# Side-chain swaps in a minibinder against an archaeal phosphatase-domain protein

The target was the tyrosine specific protein phosphatases domain-containing protein from Euryarchaeota archaeon.

Target sequence: MVMMFYTIDGGRIAGIPGPAYMEWDFARLRKMGYSVVVSLECDRLNTFEIEDAGFEHKKICVEDFTAPTLDQIDEFLAFVGTKVAEGKKVLVHCFAGRGRTGTMLAAYLIRQGMHADAAIREIREKAYAAYGSVRGVIEPEQEEILAHFWRRDRGLGPSNPT

Starting binder sequence: GYEAFRIMVRDAIEFTEENPDDVEKGFELLFEAMKEAVKNGALTKWMIDKYHEAEKILEFAQNDDDLEKVRQITLEVLNEILKIIQ

The predicted pose of the binder on its target:
């Protein structure tokens, strides 16, 4: 089975549908160099399966059908930033790998220096290439939290038009 | 208010019933209704589970029977939302 996923940051981070949505080939993911999993969906999650496959596992449970909070974005970026600095490659998933996953990956690109609009566009383009559609990839509420994050990360005030 | 939400849900049901060949649009309307249900405290775990069941079927659909399952789940969830917000 061909795994649907996409990468950012030179392959250091990948967005992938969760293992309950699409069966993971853990051996192949390990062979590609992935060793860390961040789960944004905590319902229907088999933690043993991930840990038994030898992955370091972090859960940041984002409520389904919502945008992550700024605190959850901060927690995600701090954890992933540390793992990438250690030379590790990270898989990030929710259930379908679209909204919540796309939002966190866009936040990562923003922290790397991209404008919020450019980060969102890049994530949608990569998701389209991997999944065949952008359905659910960064909804308006998720765009809103990313714009707030971008302003804060740049030291700008709330609701400034830029 | 609730009245605009009720109209949205009724329109989604009507579209889905009247357009059996456009299952993906019906499912999209369900997604929009569920986002509104979150805002109004009307989204249940059952609805979320059913939505994801249909989402997975739609993603890997191989035939018209698969699409019809998605359409039936779409209607089932929309009708449940309507019951709660009536």
């Amino acid at each position: 089975m061909v795994m649907m996923f996409y990468t950012i940051d030179g392959g250091r981070i990948a967005g992938i549908p969760g293992p309950a949505y699409m069966e993971w080939d853990f051996a192949r993911l390990r062979k590609m160099g992935y060793s860390v999993v961040v789960s944004l969906e905590c319902d229907r999650l088999n933690t043993f399966e991930i840990e038994d496959a030898g992955f370091e596992h972090k859960k940041i449970c984002v409520e389904d059908f919502t945008a992550p909070t700024l605190d959850q974005i901060d927690e995600f970026l701090a954890f992933v930033g540390t793992k990438v600095a250690e030379g590790k490659k990270v898989l990030v998933h929710c259930f379908a790998g679209r909204g919540r996953t796309g939002t966190m990956l866009a936040a990562y690109l923003i922290r790397q220096g991209m404008h919020a609009d450019a980060a969102i566009r890049e994530i949608r383009e990569k998701a389209y290439a991997a999944y065949g559609s952008v359905r659910g990839v960064i909804e308006p509420e998720q765009e809103e939290i990313l714009a707030h994050f971008w302003r804060r990360d740049r030291g700008l005030g709330p609701s400034n038009p830029t | 208010g609730y009245e605009a939400f009720r109209i949205m849900v009724r329109d989604a049901i009507e579209f889905t019933e009247e357009n059996p060949d456009d299952v993906e649009k019906g499912f999209e309307l369900l997604f929009e209704a569920m986002k509104e249900a979150v805002k109004n405290g009307a989204l249940t775990k059952w609805m979320i589970d059913k939505y994801h069941e249909a989402e997975k079927i739609l993603e890997f659909a191989q035939n018209d029977d698969d699409l019809e399952k998605v359409r039936q789940i779409t209607l089932e969830v929309l009708n449940e939302i309507l019951k709660i917000i009536q």

None of these binders was made or assayed, and all structures and binding effects are computed predictions.

## K56->I + E59->D

In predicted binding, the K56->I + E59->D candidate was greatly improved over the starting design. On binder helix 3, K56 had hydrogen-bonded to the backbone of target A20 and rested against Y21; isoleucine gave up that bond and lay against both Y21 and F95. The shorter D59 lost contact with target M4 but kept the hydrogen bond to Y21 and the salt bridges to R98 and R135. Elsewhere, binder V38 gained contacts with target E63 and T66.

A branched hydrocarbon plausibly suited the two aromatic rings better than lysine, although neither swap was examined alone. This candidate became the reference, on which subsequent swaps were made.

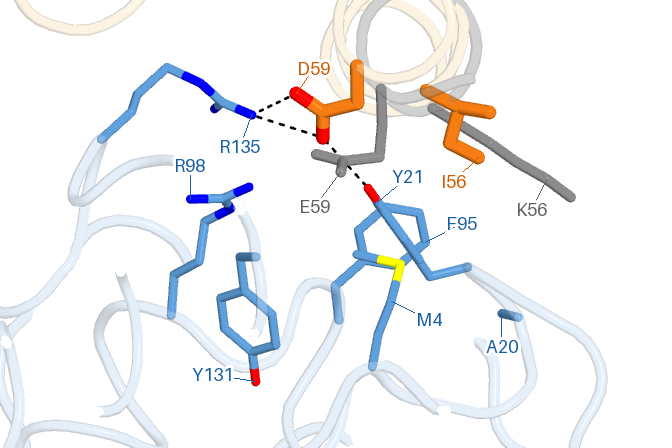
K56->I + E59->D near target Y21, F95, R98 and R135, with old side chains gray, new ones orange and target residues blue. Dashes in these pictures mark polar contacts in a single prediction; the text goes by what most predictions agree on, which may be fewer bonds.

## Y51->M + D59->W

Predicted binding after Y51->M + D59->W was far worse than that of the reference. Binder Y51 had leaned on target F65, and D59 had paired with target R98 and R135. The candidate could not be placed reliably on the target, so its contacts were unknown. Exchanging a small acid for a bulky, neutral indole beside two arginines was a likely contributor.

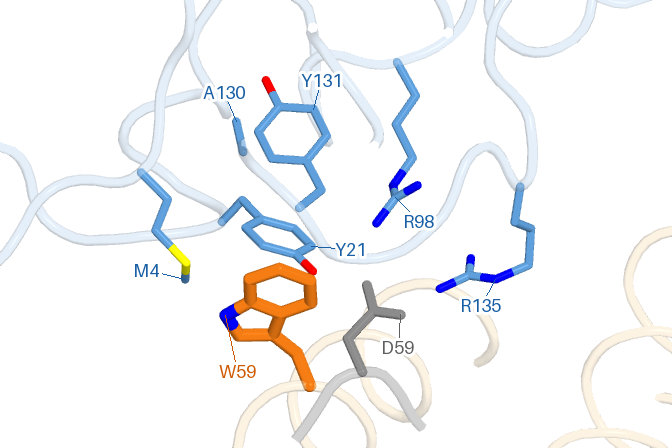
D59->W with target Y21, R98 and R135.

## K35->H + H52->W

All told, the K35->H + H52->W candidate was expected to bind more weakly than the reference. On helix 2, binder K35 had formed salt bridges with target E139 and E141, which histidine replaced with hydrogen bonds. On helix 3, W52 kept the hydrogen bond to target D64 and spread across F65, F95 and A96, but lost the bond to R44. The broader packing apparently did not make up for the polar interactions surrendered.

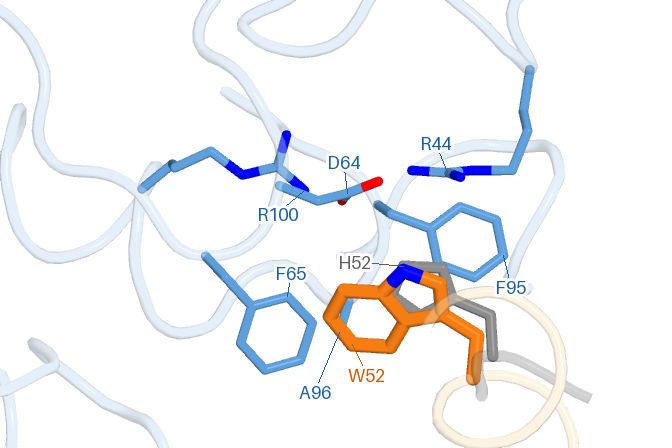
H52->W among target R44, D64, F65, F95 and A96.

## F31->M + K35->E

In modelled binding, the F31->M + K35->E candidate was essentially unchanged, and the reference was retained. On helix 2, M31 stayed against target E139 but lost the contact with F65. Binder E35 still touched target F65, yet forfeited both salt bridges and brought a like charge near E139. Binder F27 and K39 gained packing on target R135 and E141, respectively, which may have compensated, but the contacts did not clearly explain why the charge reversal was tolerated.

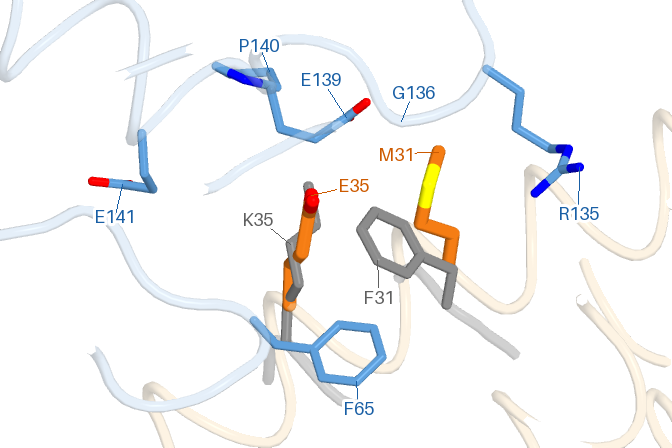
F31->M + K35->E beside target F65, E139 and E141.

## F27->W + I48->Y

Binding after F27->W + I48->Y was computed to be poorer than that of the reference. Binder F27, on helix 2, had only grazed target R135, whereas tryptophan settled against it. On helix 3, Y48 abandoned the isoleucine's contact with target F65, hydrogen-bonding instead to target E41 and lying along D43, R44 and D64. Trading a nonpolar contact for charged neighbors, which are costly to strip of water, may have been unfavorable.

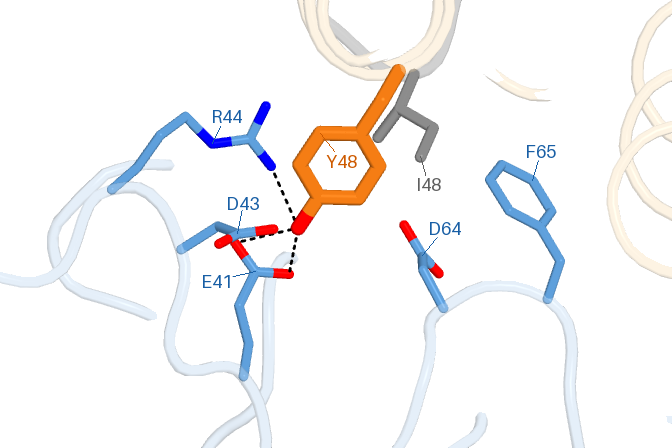
I48->Y with target E41, D43, R44, D64 and F65.

## K35->D + K39->R

Overall, the K35->D + K39->R candidate was predicted to hold the target less tightly than the reference. Both helix 2 lysines had formed salt bridges with target E141, and K35 with E139 as well. Now D35 set a negative charge near target E141, while R39, though still positive, found no lasting partner. The acidic patch thus lost both of its counter-charges from the binder, a plausible source of the decline.

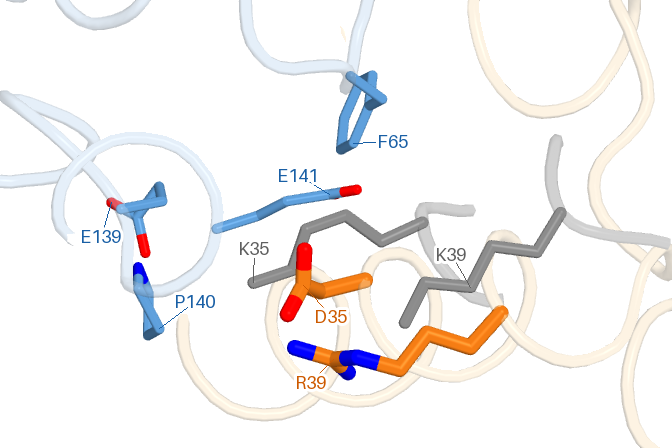
K35->D + K39->R near target E139 and E141.

## K35->D + D59->E

In predicted binding, the K35->D + D59->E candidate was severely impaired relative to the reference. Binder D35 lost the lysine's salt bridges and its contact with target F65, and faced the like charges of E139 and E141. Binder E59 kept the hydrogen bond to target Y21 and regained M4, but no longer paired with R98 or R135. Because glutamate had made both bridges in the starting design, length alone could not explain their loss. Disturbing two charged patches at once may account for the size of the drop.

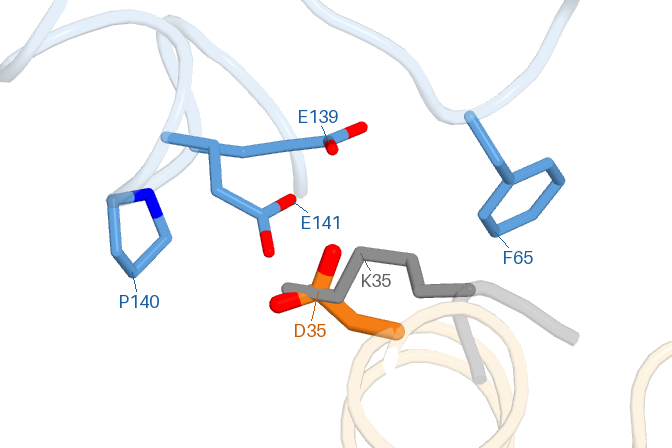
K35->D beside target F65, E139 and E141.

## F31->Y + Y51->D

Expected binding after F31->Y + Y51->D was on par with that of the reference, which stayed in place. Binder Y31 met target F65 and E139 just as phenylalanine had, and D51, on helix 3, still reached F65 despite its small size and charge. An aromatic ring at position 51 therefore seemed dispensable, at least alongside Y31.

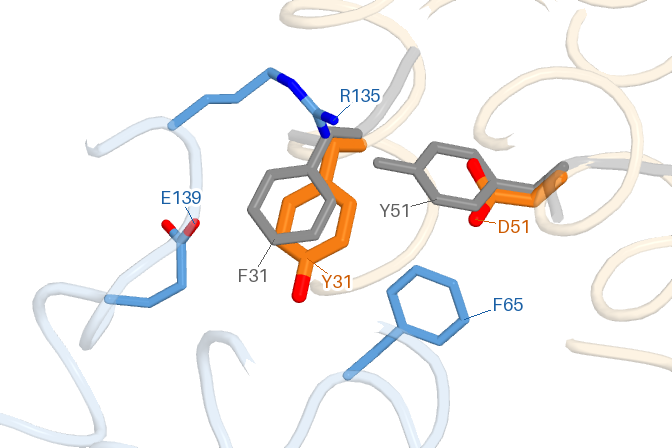
F31->Y + Y51->D with target F65, R135 and E139.

## D49->P + E55->K

On balance, the D49->P + E55->K candidate was modelled as a weaker binder than the reference. Both helix 3 acids had formed salt bridges, D49 with target R44 and E55 with target R135. Proline scarcely reached R44, and lysine placed a positive charge near target R98. Lost attraction, new repulsion and proline's inability to donate a helical hydrogen bond could each have contributed.

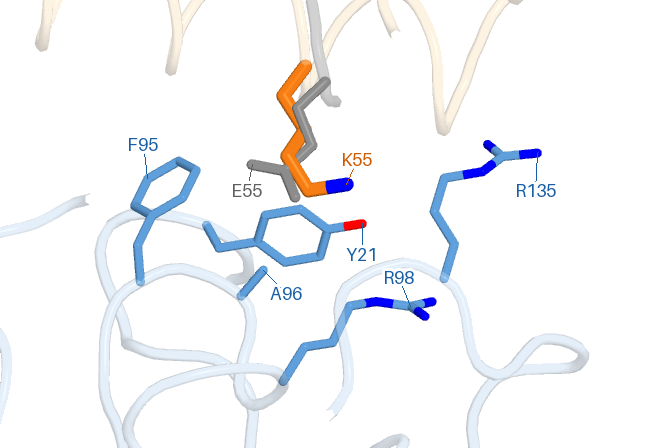
E55->K near target R98 and R135.

## F27->T + I56->M

In computed binding, the F27->T + I56->M candidate fell far below the reference. Binder T27, like F27, only brushed target R135, and M56 touched the same target rings as isoleucine, Y21 and F95. Elsewhere, binder V38 left target E63 and T66, but that also happened in milder declines. The contacts did not explain so large a loss; flexible methionine may have fitted the rings less snugly.

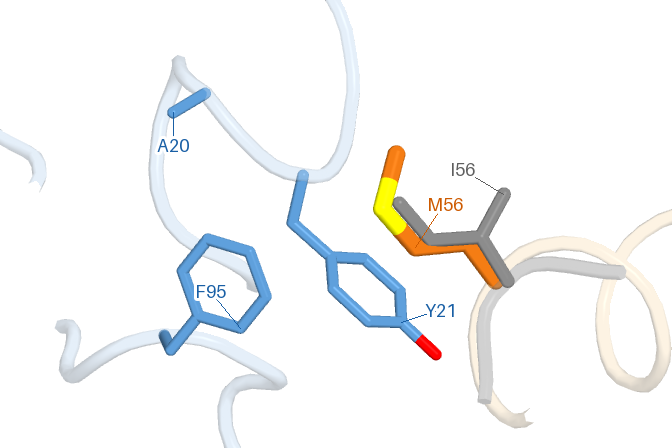
I56->M beside target A20, Y21 and F95.

## K39->G + D49->G

Binding after K39->G + D49->G was predicted to be worse than that of the reference. The glycines removed the salt bridges from binder K39 to target E141 and from binder D49 to target R44, leaving almost no contact at either position. Glycine also tends to destabilize helices, so the cost may have been structural as well as electrostatic.

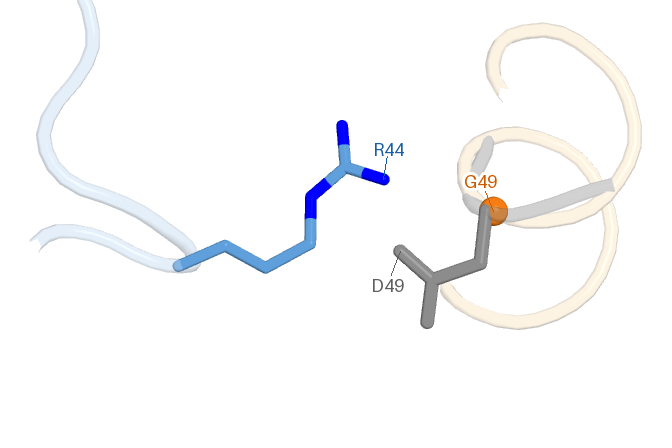
D49->G with target R44.

## K35->I + I56->L

All told, the K35->I + I56->L candidate was expected to bind much more weakly than the reference. Binder I35 rested on target E139 without pairing with its charge, and lost F65 and E141. Binder L56 kept the contacts with target Y21 and F95. Since losing the K35 salt bridges had been tolerated in F31->M + K35->E, the altered branching at position 56 may also have mattered.

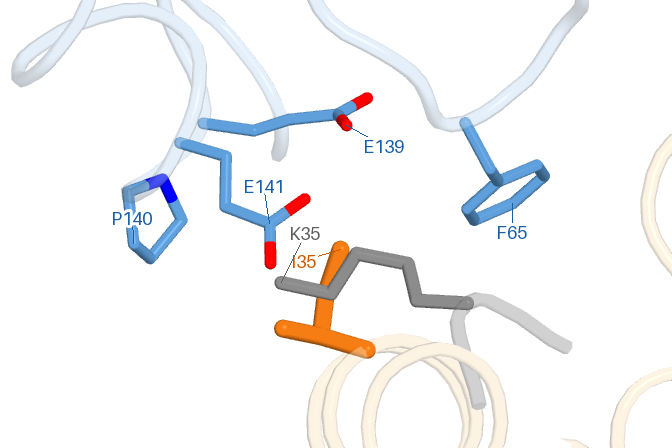
K35->I near target F65, E139 and E141.

## E55->V + I56->M

In modelled binding, the E55->V + I56->M candidate was heavily impaired compared with the reference. Binder V55 exchanged the salt bridge to target R135 for a nonpolar contact with F95, while M56 again lay against target Y21 and F95. A second large loss with methionine suggested that shape mattered at position 56, although a companion swap was present each time.

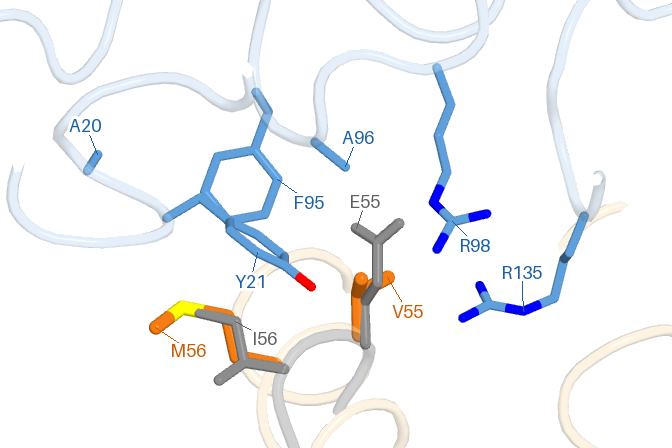
E55->V + I56->M with target Y21, F95 and R135.

## E55->R + D59->T

Predicted binding after E55->R + D59->T was far poorer than that of the reference, and no dependable bound arrangement emerged. Binder E55 and D59 had both paired with target R135, and D59 also with R98. Replacing them with a cation and a neutral side chain presumably left helix 3 mismatched to this basic patch.

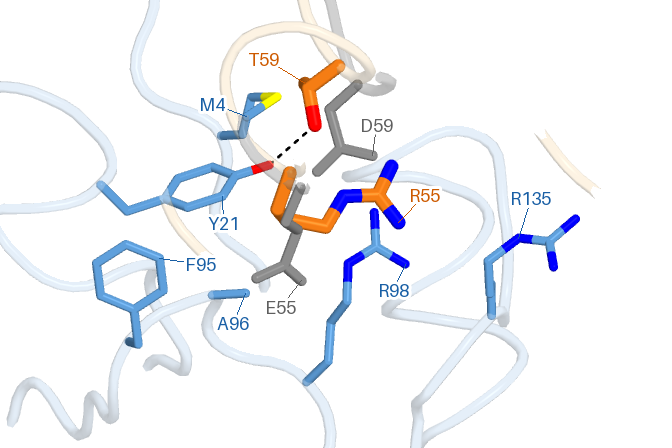
E55->R + D59->T near target Y21, R98 and R135.

## F31->H + Y51->F

Overall, the F31->H + Y51->F candidate was predicted to bind more strongly than the reference, and replaced it. Binder H31 kept the contacts with target F65 and E139, and F51 remained against F65. At target R135, the salt bridge from binder E55 gave way to one from binder E24, joined by packing from binder L58. Histidine may have suited a partly aromatic, partly acidic site, and phenylalanine a nonpolar one, but the unchanged partners did not reveal which swap helped.

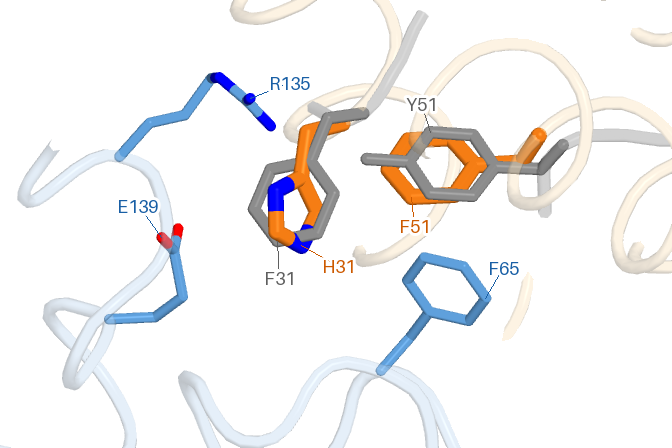
F31->H + Y51->F beside target F65, R135 and E139.

## F31->H + Y51->F + K56->I + E59->D

The best design in the series carried these four swaps, and its predicted binding was far better than that of the start.

Final binder sequence: GYEAFRIMVRDAIEFTEENPDDVEKGFELLHEAMKEAVKNGALTKWMIDKFHEAEIILDFAQNDDDLEKVRQITLEVLNEILKIIQ

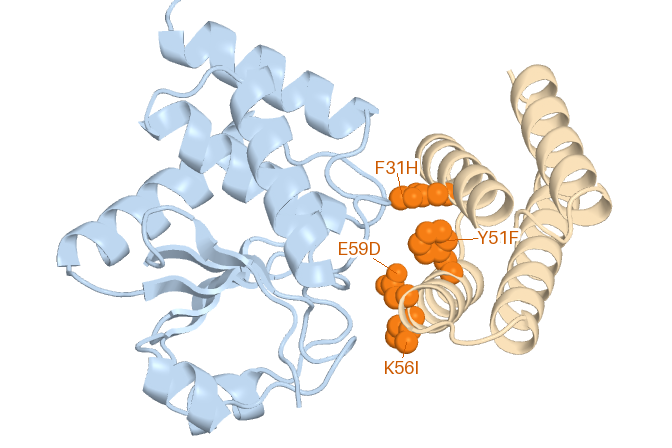
The whole final complex, with the target pale blue, the binder pale orange and the side chains that differ from the start as orange spheres.

## What the target wants from a binder

Because every swap came in a pair, the preferences at single positions remain inferences. The predictions most clearly favored an acid at binder position 59, preferably aspartate, to engage target Y21, R98 and R135, together with isoleucine at 56 against target Y21 and F95. Around target F65 they favored a largely nonpolar cradle of binder M34, V38, L43, I48 and F51, edged by H31, although positions 31 and 51 accepted some variety. Polar partners completed the preferred interface: binder H52 at target D64, binder D49 at target R44, binder K35 at target E139 and E141, and a further binder acid, E24 or E55, at target R135.

The predictions disfavored candidates that removed the acid at binder position 59, put a positive charge at 55, or replaced I56 even with leucine or methionine. Those with large aromatics at 48 or 52, or with glycine or proline in place of salt-bridging helical residues, also fared worse. Keeping lysine at 35 was the safer choice, although one candidate tolerated glutamate there.